# Side-chain swaps in a nanobody against a Pedobacter DUF5615 protein

The target, a DUF5615 domain-containing protein from Pedobacter: MNNWEIWTDTNISPIIAKWLSEYTNFKTKSSFSLNLHSVDDFTIFRMAQIKKNVIIISKDSDFKELIDWFGAPPKLILIKFGNCSNKLFWQKLEPKINSALEVLLNKKEEVNVISIT

The starting binder, a 125-residue nanobody: EVQLVESGGGVVQPGGSLRLSCAASGFTDSGFVDYWYRQAAGIERELIAAINNEGSTEYVDSVKGRFTISRDNSENTMYLQMNSLRAEDTGLYYCARLYLIKTPRPGQAIITDSWGQGTLVTVSS

Predicted complex (target, then binder):
């Protein structure tokens, strides 16, 4: 658990990354803190593959397609709610995030992609 | 798909009590978390109580000590016992269940929720 970290994609506000770090006890890095906000999805995916213990959180289905083609790692949480304020986004994410992480990290489940709706 | 139906709403005087019920039906692939929300007119829905798969509960401060969430797994029904009701508790009360669906595609799952239609609680002064 402690060697996994969360990377949030550019379309997720850095404040959400901060709240995730505080709420989940996972190291959480935004694309801004990784200096990846201008880097394409394939390059981000390759960096996450090399690091291995990465969970990407994104609104963008491109990472799901990359996992379909190249396999895990990394693992993915795909957010399916629309654009909204950071407060509403967190209200929707907070009740689901720990269950999602638990399922992704449970080796018996063999789940690599969770969509949150 | 999980379906939820609330009942038990009504009109009550301040200081009174009501018990809301939420009957669940339908299939889930794994454990779930149940919630009660309320919505006063013109305001966004507010989470007020939660009960997880293991029976642990959480409450928002404004209802703590007055409201109790519980679940009867044999009847697949959850409850909200509301005591010491106040005018500010007036609103539409929704139950919700957060659950996991396995997809046909290996390695993929969905976490989602289902909502009831709401039951009205009016605390008249």
């Amino acid at each position: 658990m402690n060697n996994w970290e969360i990377w949030t994609d550019t379309n997720i506000s850095p404040i959400i990354a901060k709240w995730l770090s505080e709420y989940t006890n996972f190291k959480t890095k935004s694309s801004f803190s990784l200096n990846l906000h201008s880097v394409d999805d394939f390059t981000i995916f390759r960096m996450a593959q090399i690091k291995k213990n990465v969970i990407i959180i994104s609104k963008d289905s491109d990472f799901k397609e990359l996992i379909d083609w190249f396999g895990a790692p990394p693992k993915l949480i795909l957010i399916k709610f629309g654009n909204c304020s950071n407060k509403l986004f967190w209200q929707k994410l907070e009740p689901k995030i720990n269950s999602a992480l638990e399922v992704l990290l449970n080796k018996k489940e063999e789940v690599n992609v969770i969509s949150i709706t | 798909e999980v379906q939820l139906v609330e009942s038990g709403g009504g009109v009550v005087q301040p200081g009174g009590s009501l018990r809301l019920s939420c009957a669940a039906s339908g299939f889930t692939d794994s454990g779930f978390v149940d919630y009660w929300y309320r919505q006063a007119a013109g305001i966004e829905r507010e989470l007020i109580a939660a009960i997880n798969n293991e029976g642990s509960t959480e409450y928002v401060d404004s209802v703590k000590g007055r409201f109790t969430i519980s679940r009867d797994n044999s009847e697949n029904t959850m409850y909200l016992q509301m005591n010491s009701l106040r005018a500010e508790d007036t609103g539409l009360y929704y139950c919700a269940r957060l659950y996991l669906i396995k997809t046909p595609r290996p390695g993929q799952a969905i976490i989602t929720d289902s909502w009831g239609q709401g039951t009205l609680v009016t605390v008249s002064s």

The site on the target combines a helical surface, including Ser99, Ala100, Glu102, Val103 and Glu109, with a strand running from Val113 to Ile116. Loop residues such as Pro95, Lys96 and Thr117 also take part, as do the helical Lys64 and Asp68. The nanobody's CDR3 loop pairs with the strand through backbone hydrogen bonds from its Gly107, Ala109 and Ile111.

Residues are numbered sequentially along each chain, without an antibody numbering scheme. Each variant makes one swap in the baseline, the best design so far. All structures and binding changes here are computed rather than measured.

## 1. Lys102→Arg

Q: Lys102, in the binder's CDR3, only grazes the target's Glu109. Does Lys102→Arg leave binding intact?

A: Yes, and it is predicted to improve it. Arginine lies against Glu109, forming a salt bridge with its side chain and a hydrogen bond with its backbone. The broad guanidinium group probably helps by engaging both at once. Arg102 joins the baseline.

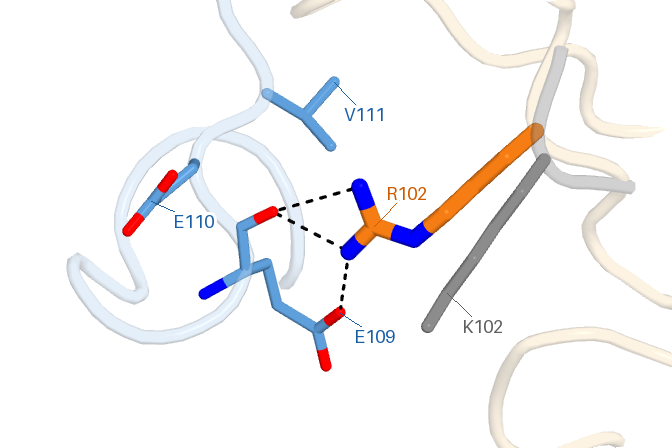
Lys102→Arg, with the old side chain in gray, the new one in orange, and target residues Glu109, Glu110 and Val111 in blue. Each close-up shows one of several predicted models, with close polar atoms joined by dashes; the text goes by what most predictions agree on, which may be fewer bonds.

## 2. Asp113→Trp

Q: Asp113, in CDR3, forms a salt bridge with the target's Lys96. What consequence does Asp113→Trp have for binding?

A: Predicted binding becomes much weaker. Tryptophan rests against target Pro95 and Lys96, but the salt bridge disappears, along with the backbone hydrogen bond between binder Ile111 and target Thr117. The bulky indole may fit poorly here. Asp113 stays.

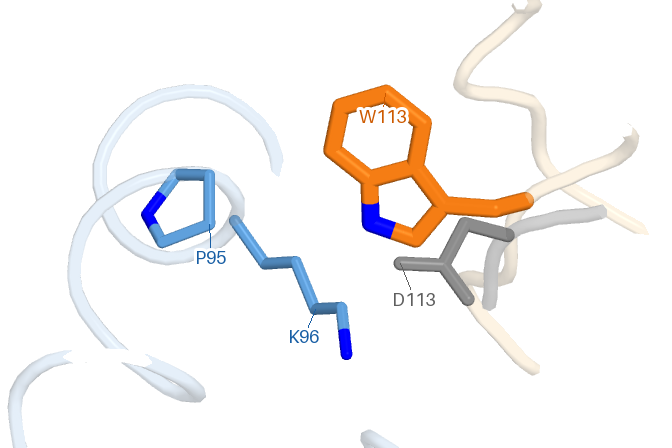
Asp113→Trp beside target Pro95 and Lys96.

## 3. Gly31→Tyr

Q: Gly31, in the binder's CDR1, makes no lasting contact with the target. Does Gly31→Tyr confer improved recognition?

A: Yes, modelled recognition improves. Tyrosine settles against target Ser99, Glu102 and Val103 and hydrogen-bonds to Ser99 and Glu102, while binder Leu98 also gains contact with Ser99. A ring tipped with a hydroxyl seems well suited to this partly greasy, partly polar surface. Tyr31 joins Arg102 in the baseline.

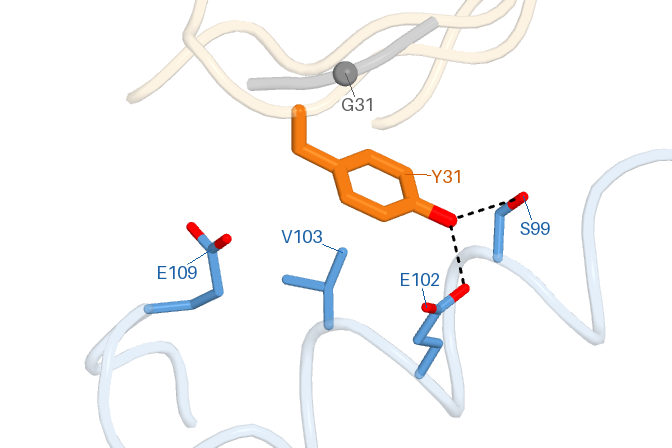
Gly31→Tyr with target Ser99, Glu102, Val103 and Glu109.

## 4. Tyr31→Gln

Q: The binder's Tyr31 now covers target Ser99, Glu102 and Val103. How does Tyr31→Gln look for binding?

A: Poor; computed binding deteriorates sharply. Glutamine merely brushes target Glu109, and binder Leu98 loses Ser99, although binder Ile110 picks up target Ser115. Glutamine can form hydrogen bonds, but it probably lacks the reach and flat surface this patch calls for.

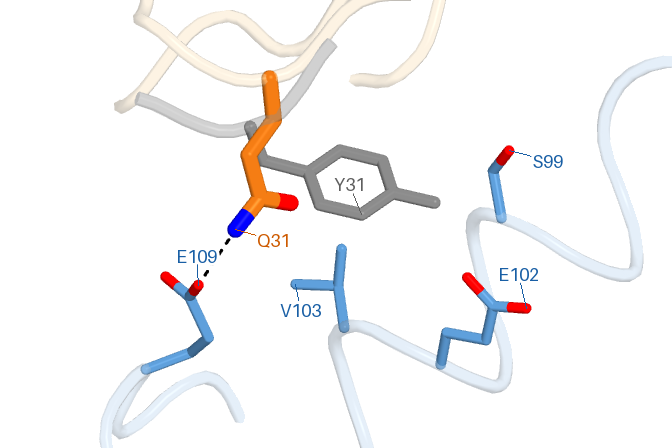
Tyr31→Gln with target Ser99, Glu102, Val103 and Glu109.

## 5. Ser30→Val

Q: Ser30, next to Tyr31 in CDR1, has no consistent target contact. Is Ser30→Val likely to be harmful to binding?

A: Yes, it is predicted to be harmful. Valine finds no partner either, but Tyr31 trades its hydrogen bonds to target Ser99 and Glu102 for ones to Asn106 and Glu109. A branched residue may reshape the loop and redirect its neighbor, so a position can matter without touching the target.

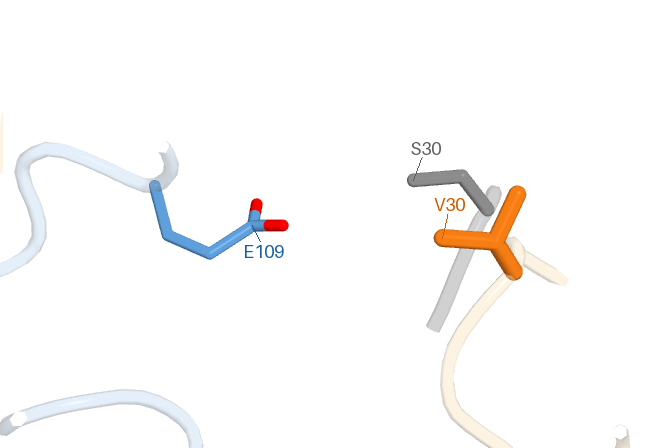
Ser30→Val shown with target Glu109.

## 6. Arg102→Asn

Q: The binder's Arg102 holds both the side chain and the backbone of target Glu109. Does Arg102→Asn leave binding intact?

A: No, it impairs predicted binding. Asparagine keeps no stable contact, and binder Ala109 loses its packing against target Val111. Short and neutral, asparagine presumably supplies neither the reach nor the charge of arginine.

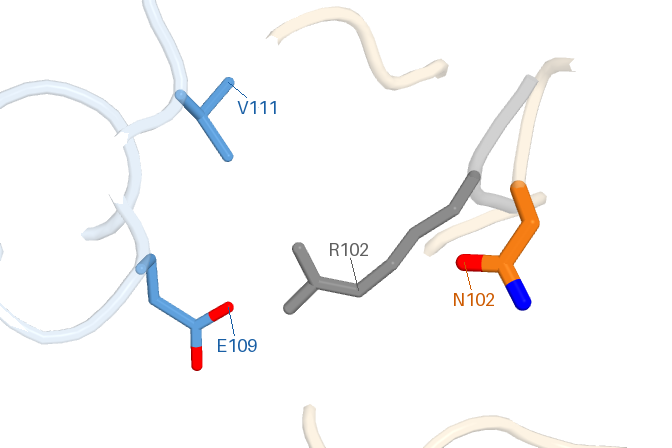
Arg102→Asn with target Glu109 and Val111.

## 7. Asp113→Trp

Q: With Tyr31 in the baseline, binder Asp113 rests against target Lys96 and pairs with its charge. What consequence does Asp113→Trp have in this setting?

A: Modelled binding becomes weaker. Tryptophan again meets target Pro95 and Lys96 at the expense of the salt bridge, and binder Ile111 and Thr112 both lose their hydrogen bonds to target Thr117. A penalty in both backgrounds suggests a local problem, perhaps the size of the indole.

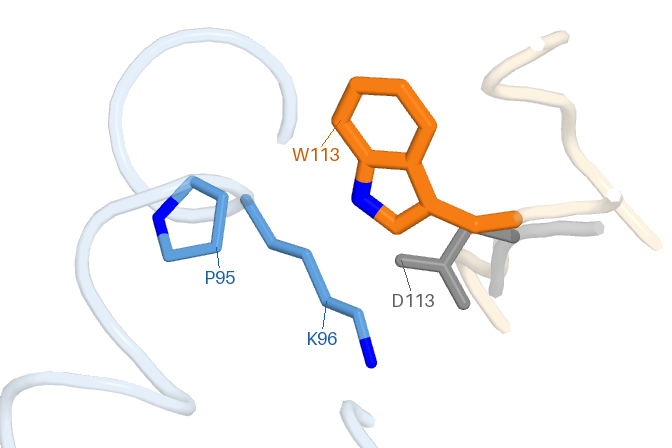
Asp113→Trp near target Pro95 and Lys96.

## 8. Asp113→Arg

Q: The binder's negative Asp113 pairs with the target's positive Lys96. Does reversing its charge with Asp113→Arg confer improved recognition?

A: No; predicted recognition is essentially unaffected. Arginine leans on target Pro95, giving up Lys96, and the hydrogen bonds to target Thr117 vanish again. Those losses alone therefore seem unable to explain the tryptophan result. The baseline keeps Asp113.

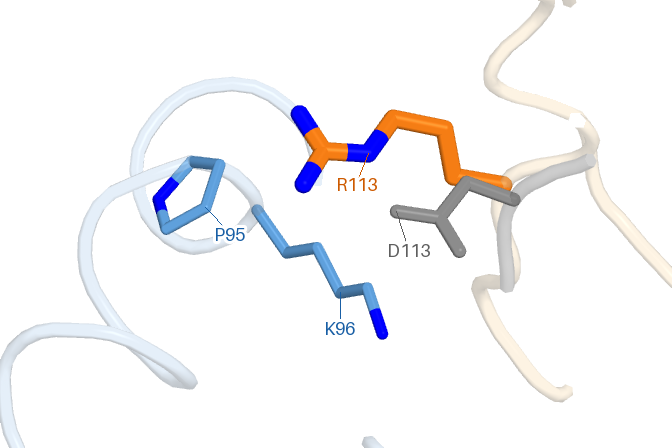
Asp113→Arg with target Pro95 and Lys96.

## 9. Ile111→Asp

Q: Ile111, in CDR3, nestles among target Lys96, Ser99, Ala100 and Ile114, while its backbone bonds to Ser115 and Thr117. How does Ile111→Asp look for binding?

A: Very poor; expected binding deteriorates greatly. The variant cannot be placed reliably on the target, so its contacts are unknown. Forcing a charge into a largely nonpolar space between helix and strand is a plausible cause.

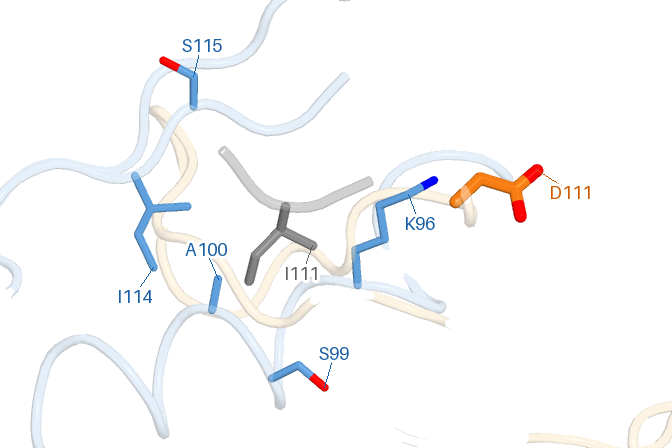
Ile111→Asp laid onto the earlier design's pose, with target Lys96, Ser99, Ala100, Ile114 and Ser115.

## 10. Leu100→Lys

Q: Leu100, in CDR3, makes a hydrophobic contact with target Val103. Is Leu100→Lys likely to be harmful to binding?

A: Yes, the predicted harm is large. Lysine still touches Val103 and even adds a salt bridge to target Glu109. However, packing is lost between binder Tyr31 and target Glu102, and between binder Ile111 and target Ser99. The charge probably unsettles the surrounding cluster by more than the new ion pair repays.

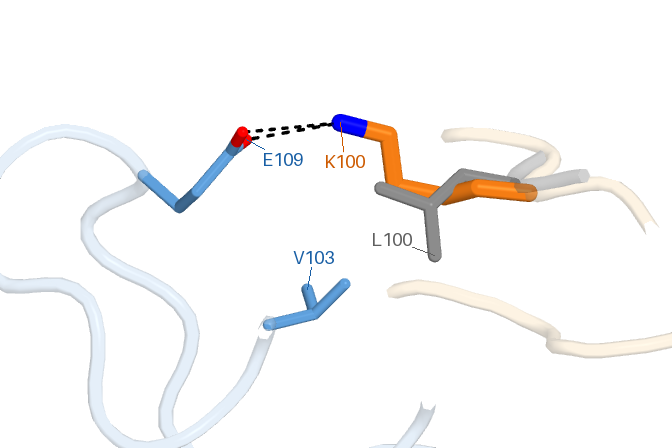
Leu100→Lys with target Val103 and Glu109.

## 11. Asp113→Tyr

Q: Binder Asp113 has target Lys96 as its packing and salt-bridge partner. Does Asp113→Tyr leave binding intact?

A: Yes, computed binding is essentially untouched. Tyrosine lies against target Pro95 and Lys96 and hydrogen-bonds to the Pro95 backbone, while the salt bridge and the bonds to target Thr117 go. The new contacts may offset the losses, and an aromatic ring as such appears acceptable here. Asp113 is retained.

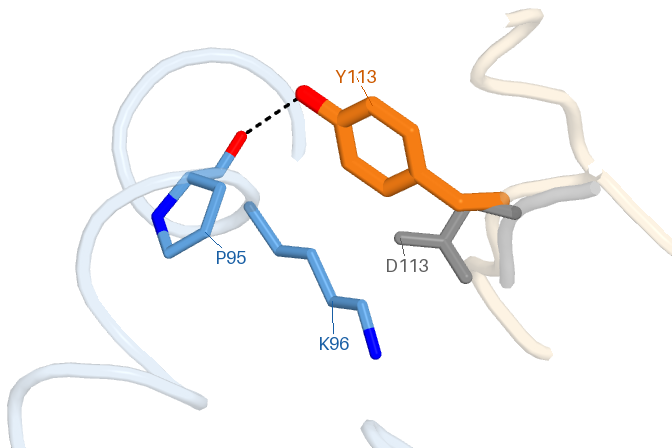
Asp113→Tyr beside target Pro95 and Lys96.

## 12. Arg102→Lys

Q: Binder Arg102 engages target Glu109 through a salt bridge and a hydrogen bond to its backbone. What consequence does Arg102→Lys have for binding?

A: Predicted binding becomes weaker. Lysine keeps the salt bridge but not the hydrogen bond. This suggests that positive charge is only part of what arginine offers, and that its hold on the backbone counts too.

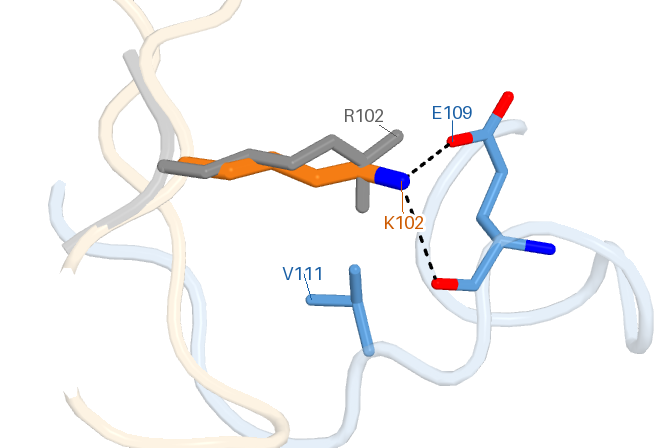
Arg102→Lys with target Glu109 and Val111.

## 13. Tyr31→Arg

Q: Binder Tyr31 hydrogen-bonds to target Ser99 and Glu102 and touches Val103. Does Tyr31→Arg confer improved recognition?

A: No, modelled recognition worsens. Arginine leaves that patch for a salt bridge with target Glu109, and binder Leu98 exchanges target Ser99 for Pro95. The ion pair apparently replaces only part of what the tyrosine provides.

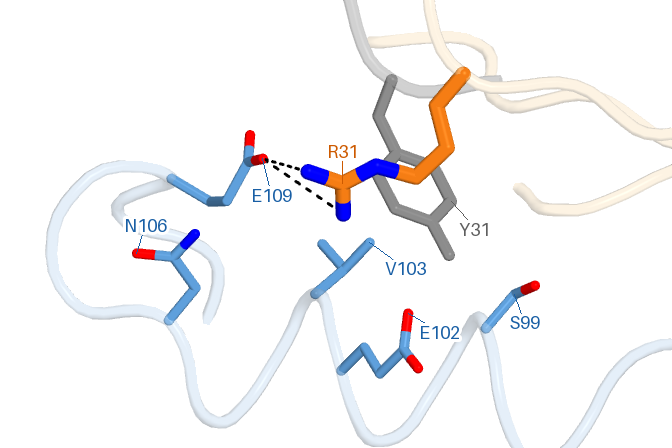
Tyr31→Arg with target Ser99, Glu102, Val103, Asn106 and Glu109.

## 14. Tyr31→Ser

Q: Binder Tyr31 presents a ring and a hydroxyl to target Ser99, Glu102 and Val103. How does Tyr31→Ser look for binding?

A: Poor; predicted binding falls steeply. Serine has no persistent contact, and binder Leu98 loses Ser99. A new contact between binder Ile110 and target Ser115 does not rescue the variant. A hydroxyl seems of little use without the ring that carries it to the helix.

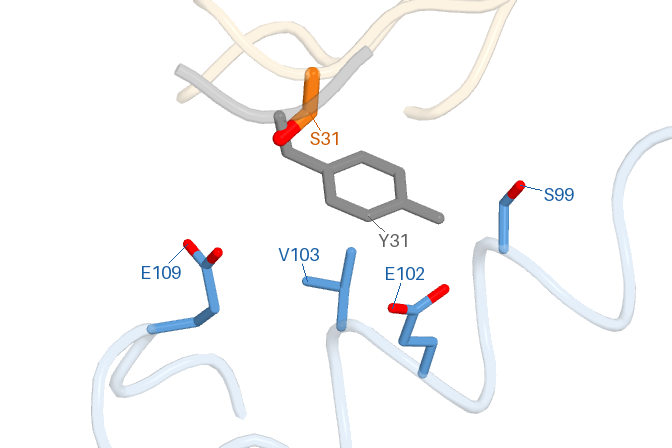
Tyr31→Ser with target Ser99, Glu102, Val103 and Glu109.

## 15. Gln108→His

Q: Gln108, in CDR3, hydrogen-bonds to target Asp68 and rests on Val113. Is Gln108→His likely to be harmful to binding?

A: No, it is predicted to be neutral. Histidine preserves both interactions, which probably explains the tolerance. It also touches target Lys64, while binder Arg105 comes close to that same positive charge. With no clear gain, Gln108 stays.

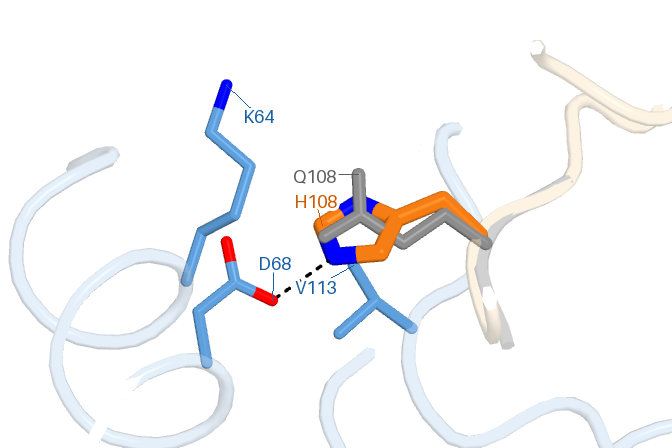
Gln108→His with target Lys64, Asp68 and Val113.

## 16. Tyr31→His

Q: The side chain of binder Tyr31 spans target Ser99, Glu102 and Val103. Does Tyr31→His leave binding intact?

A: No, it impairs computed binding. Histidine keeps Val103 and touches and hydrogen-bonds to target Glu109, but lets go of Ser99 and Glu102. Binder Leu98 again shifts from target Ser99 to Pro95. The smaller ring seems to preserve some packing while falling short of tyrosine's polar partners.

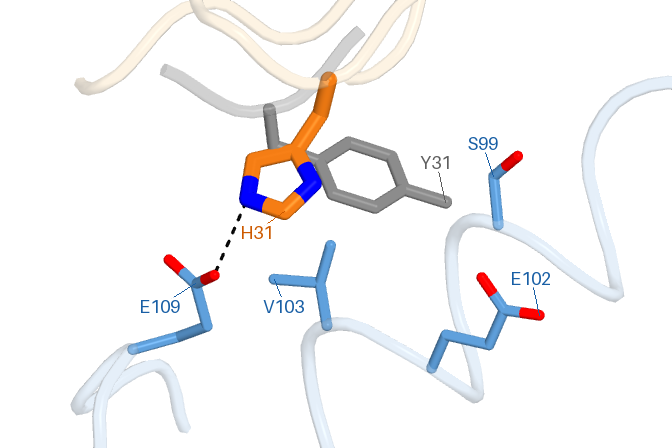
Tyr31→His with target Ser99, Glu102, Val103 and Glu109.

## 17. Ile111→Thr

Q: Binder Ile111 sits among target Lys96, Ser99, Ala100 and Ile114, with backbone bonds to Ser115 and Thr117. What consequence does Ile111→Thr have for binding?

A: Predicted binding becomes far weaker, and no dependable bound arrangement emerges. Threonine is branched like isoleucine and uncharged, but smaller and more polar. Together with the aspartate variant, this points to a need for hydrophobic bulk.

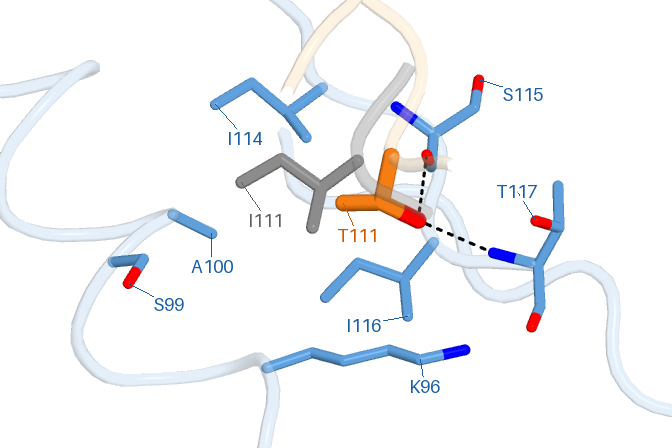
Ile111→Thr laid onto the earlier design's pose, with target Lys96, Ser99, Ala100 and Ile114 through Thr117.

## 18. Asp113→Gln

Q: Binder Asp113 still forms its salt bridge with target Lys96. Does Asp113→Gln confer improved recognition?

A: No; modelled recognition is about the same. Glutamine only skims target Pro95 and Lys96, which suggests that the salt bridge adds little overall. The baseline is unchanged.

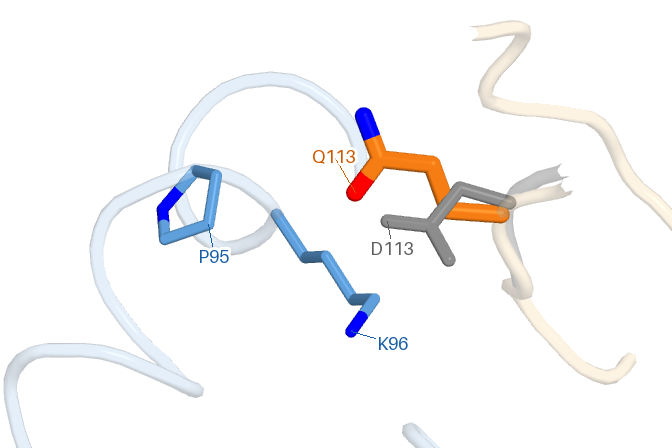
Asp113→Gln with target Pro95 and Lys96.

## What this target wants from a binder

The best design of the series carries Lys102→Arg + Gly31→Tyr: EVQLVESGGGVVQPGGSLRLSCAASGFTDSYFVDYWYRQAAGIERELIAAINNEGSTEYVDSVKGRFTISRDNSENTMYLQMNSLRAEDTGLYYCARLYLIRTPRPGQAIITDSWGQGTLVTVSS

It is predicted to bind far better than the starting nanobody, with moderate confidence in the modelled interface.

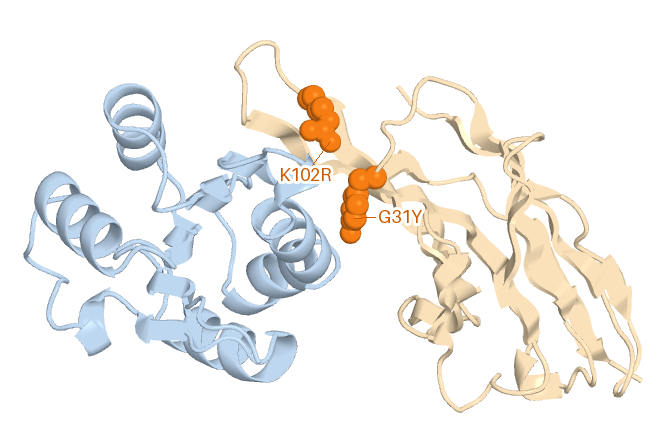
The whole final complex, with the target in pale blue, the binder in pale orange and the side chains that differ from the start as orange spheres.

The predictions favor a CDR3 that pairs its backbone with the target's strand and sets hydrophobic side chains against the neighboring helix. Binder Ile111 fills the space by target Ala100 and Ile114, and binder Leu100 covers target Val103. Around that core, tyrosine is the best residue tried at binder position 31, where it combines packing with hydrogen bonds to target Ser99 and Glu102. Arginine is the best tried at binder position 102, where it meets both the charge and the backbone of target Glu109.

There is more freedom at binder position 108, which accepts histidine, and at 113, which accepts arginine, tyrosine or glutamine, though not tryptophan. The predictions argue against small polar or charged residues at 111, lysine at 100 and valine at 30, where a swap can disturb Tyr31 indirectly. They also disfavor gaining a salt bridge to target Glu109 at the cost of packing against the helix.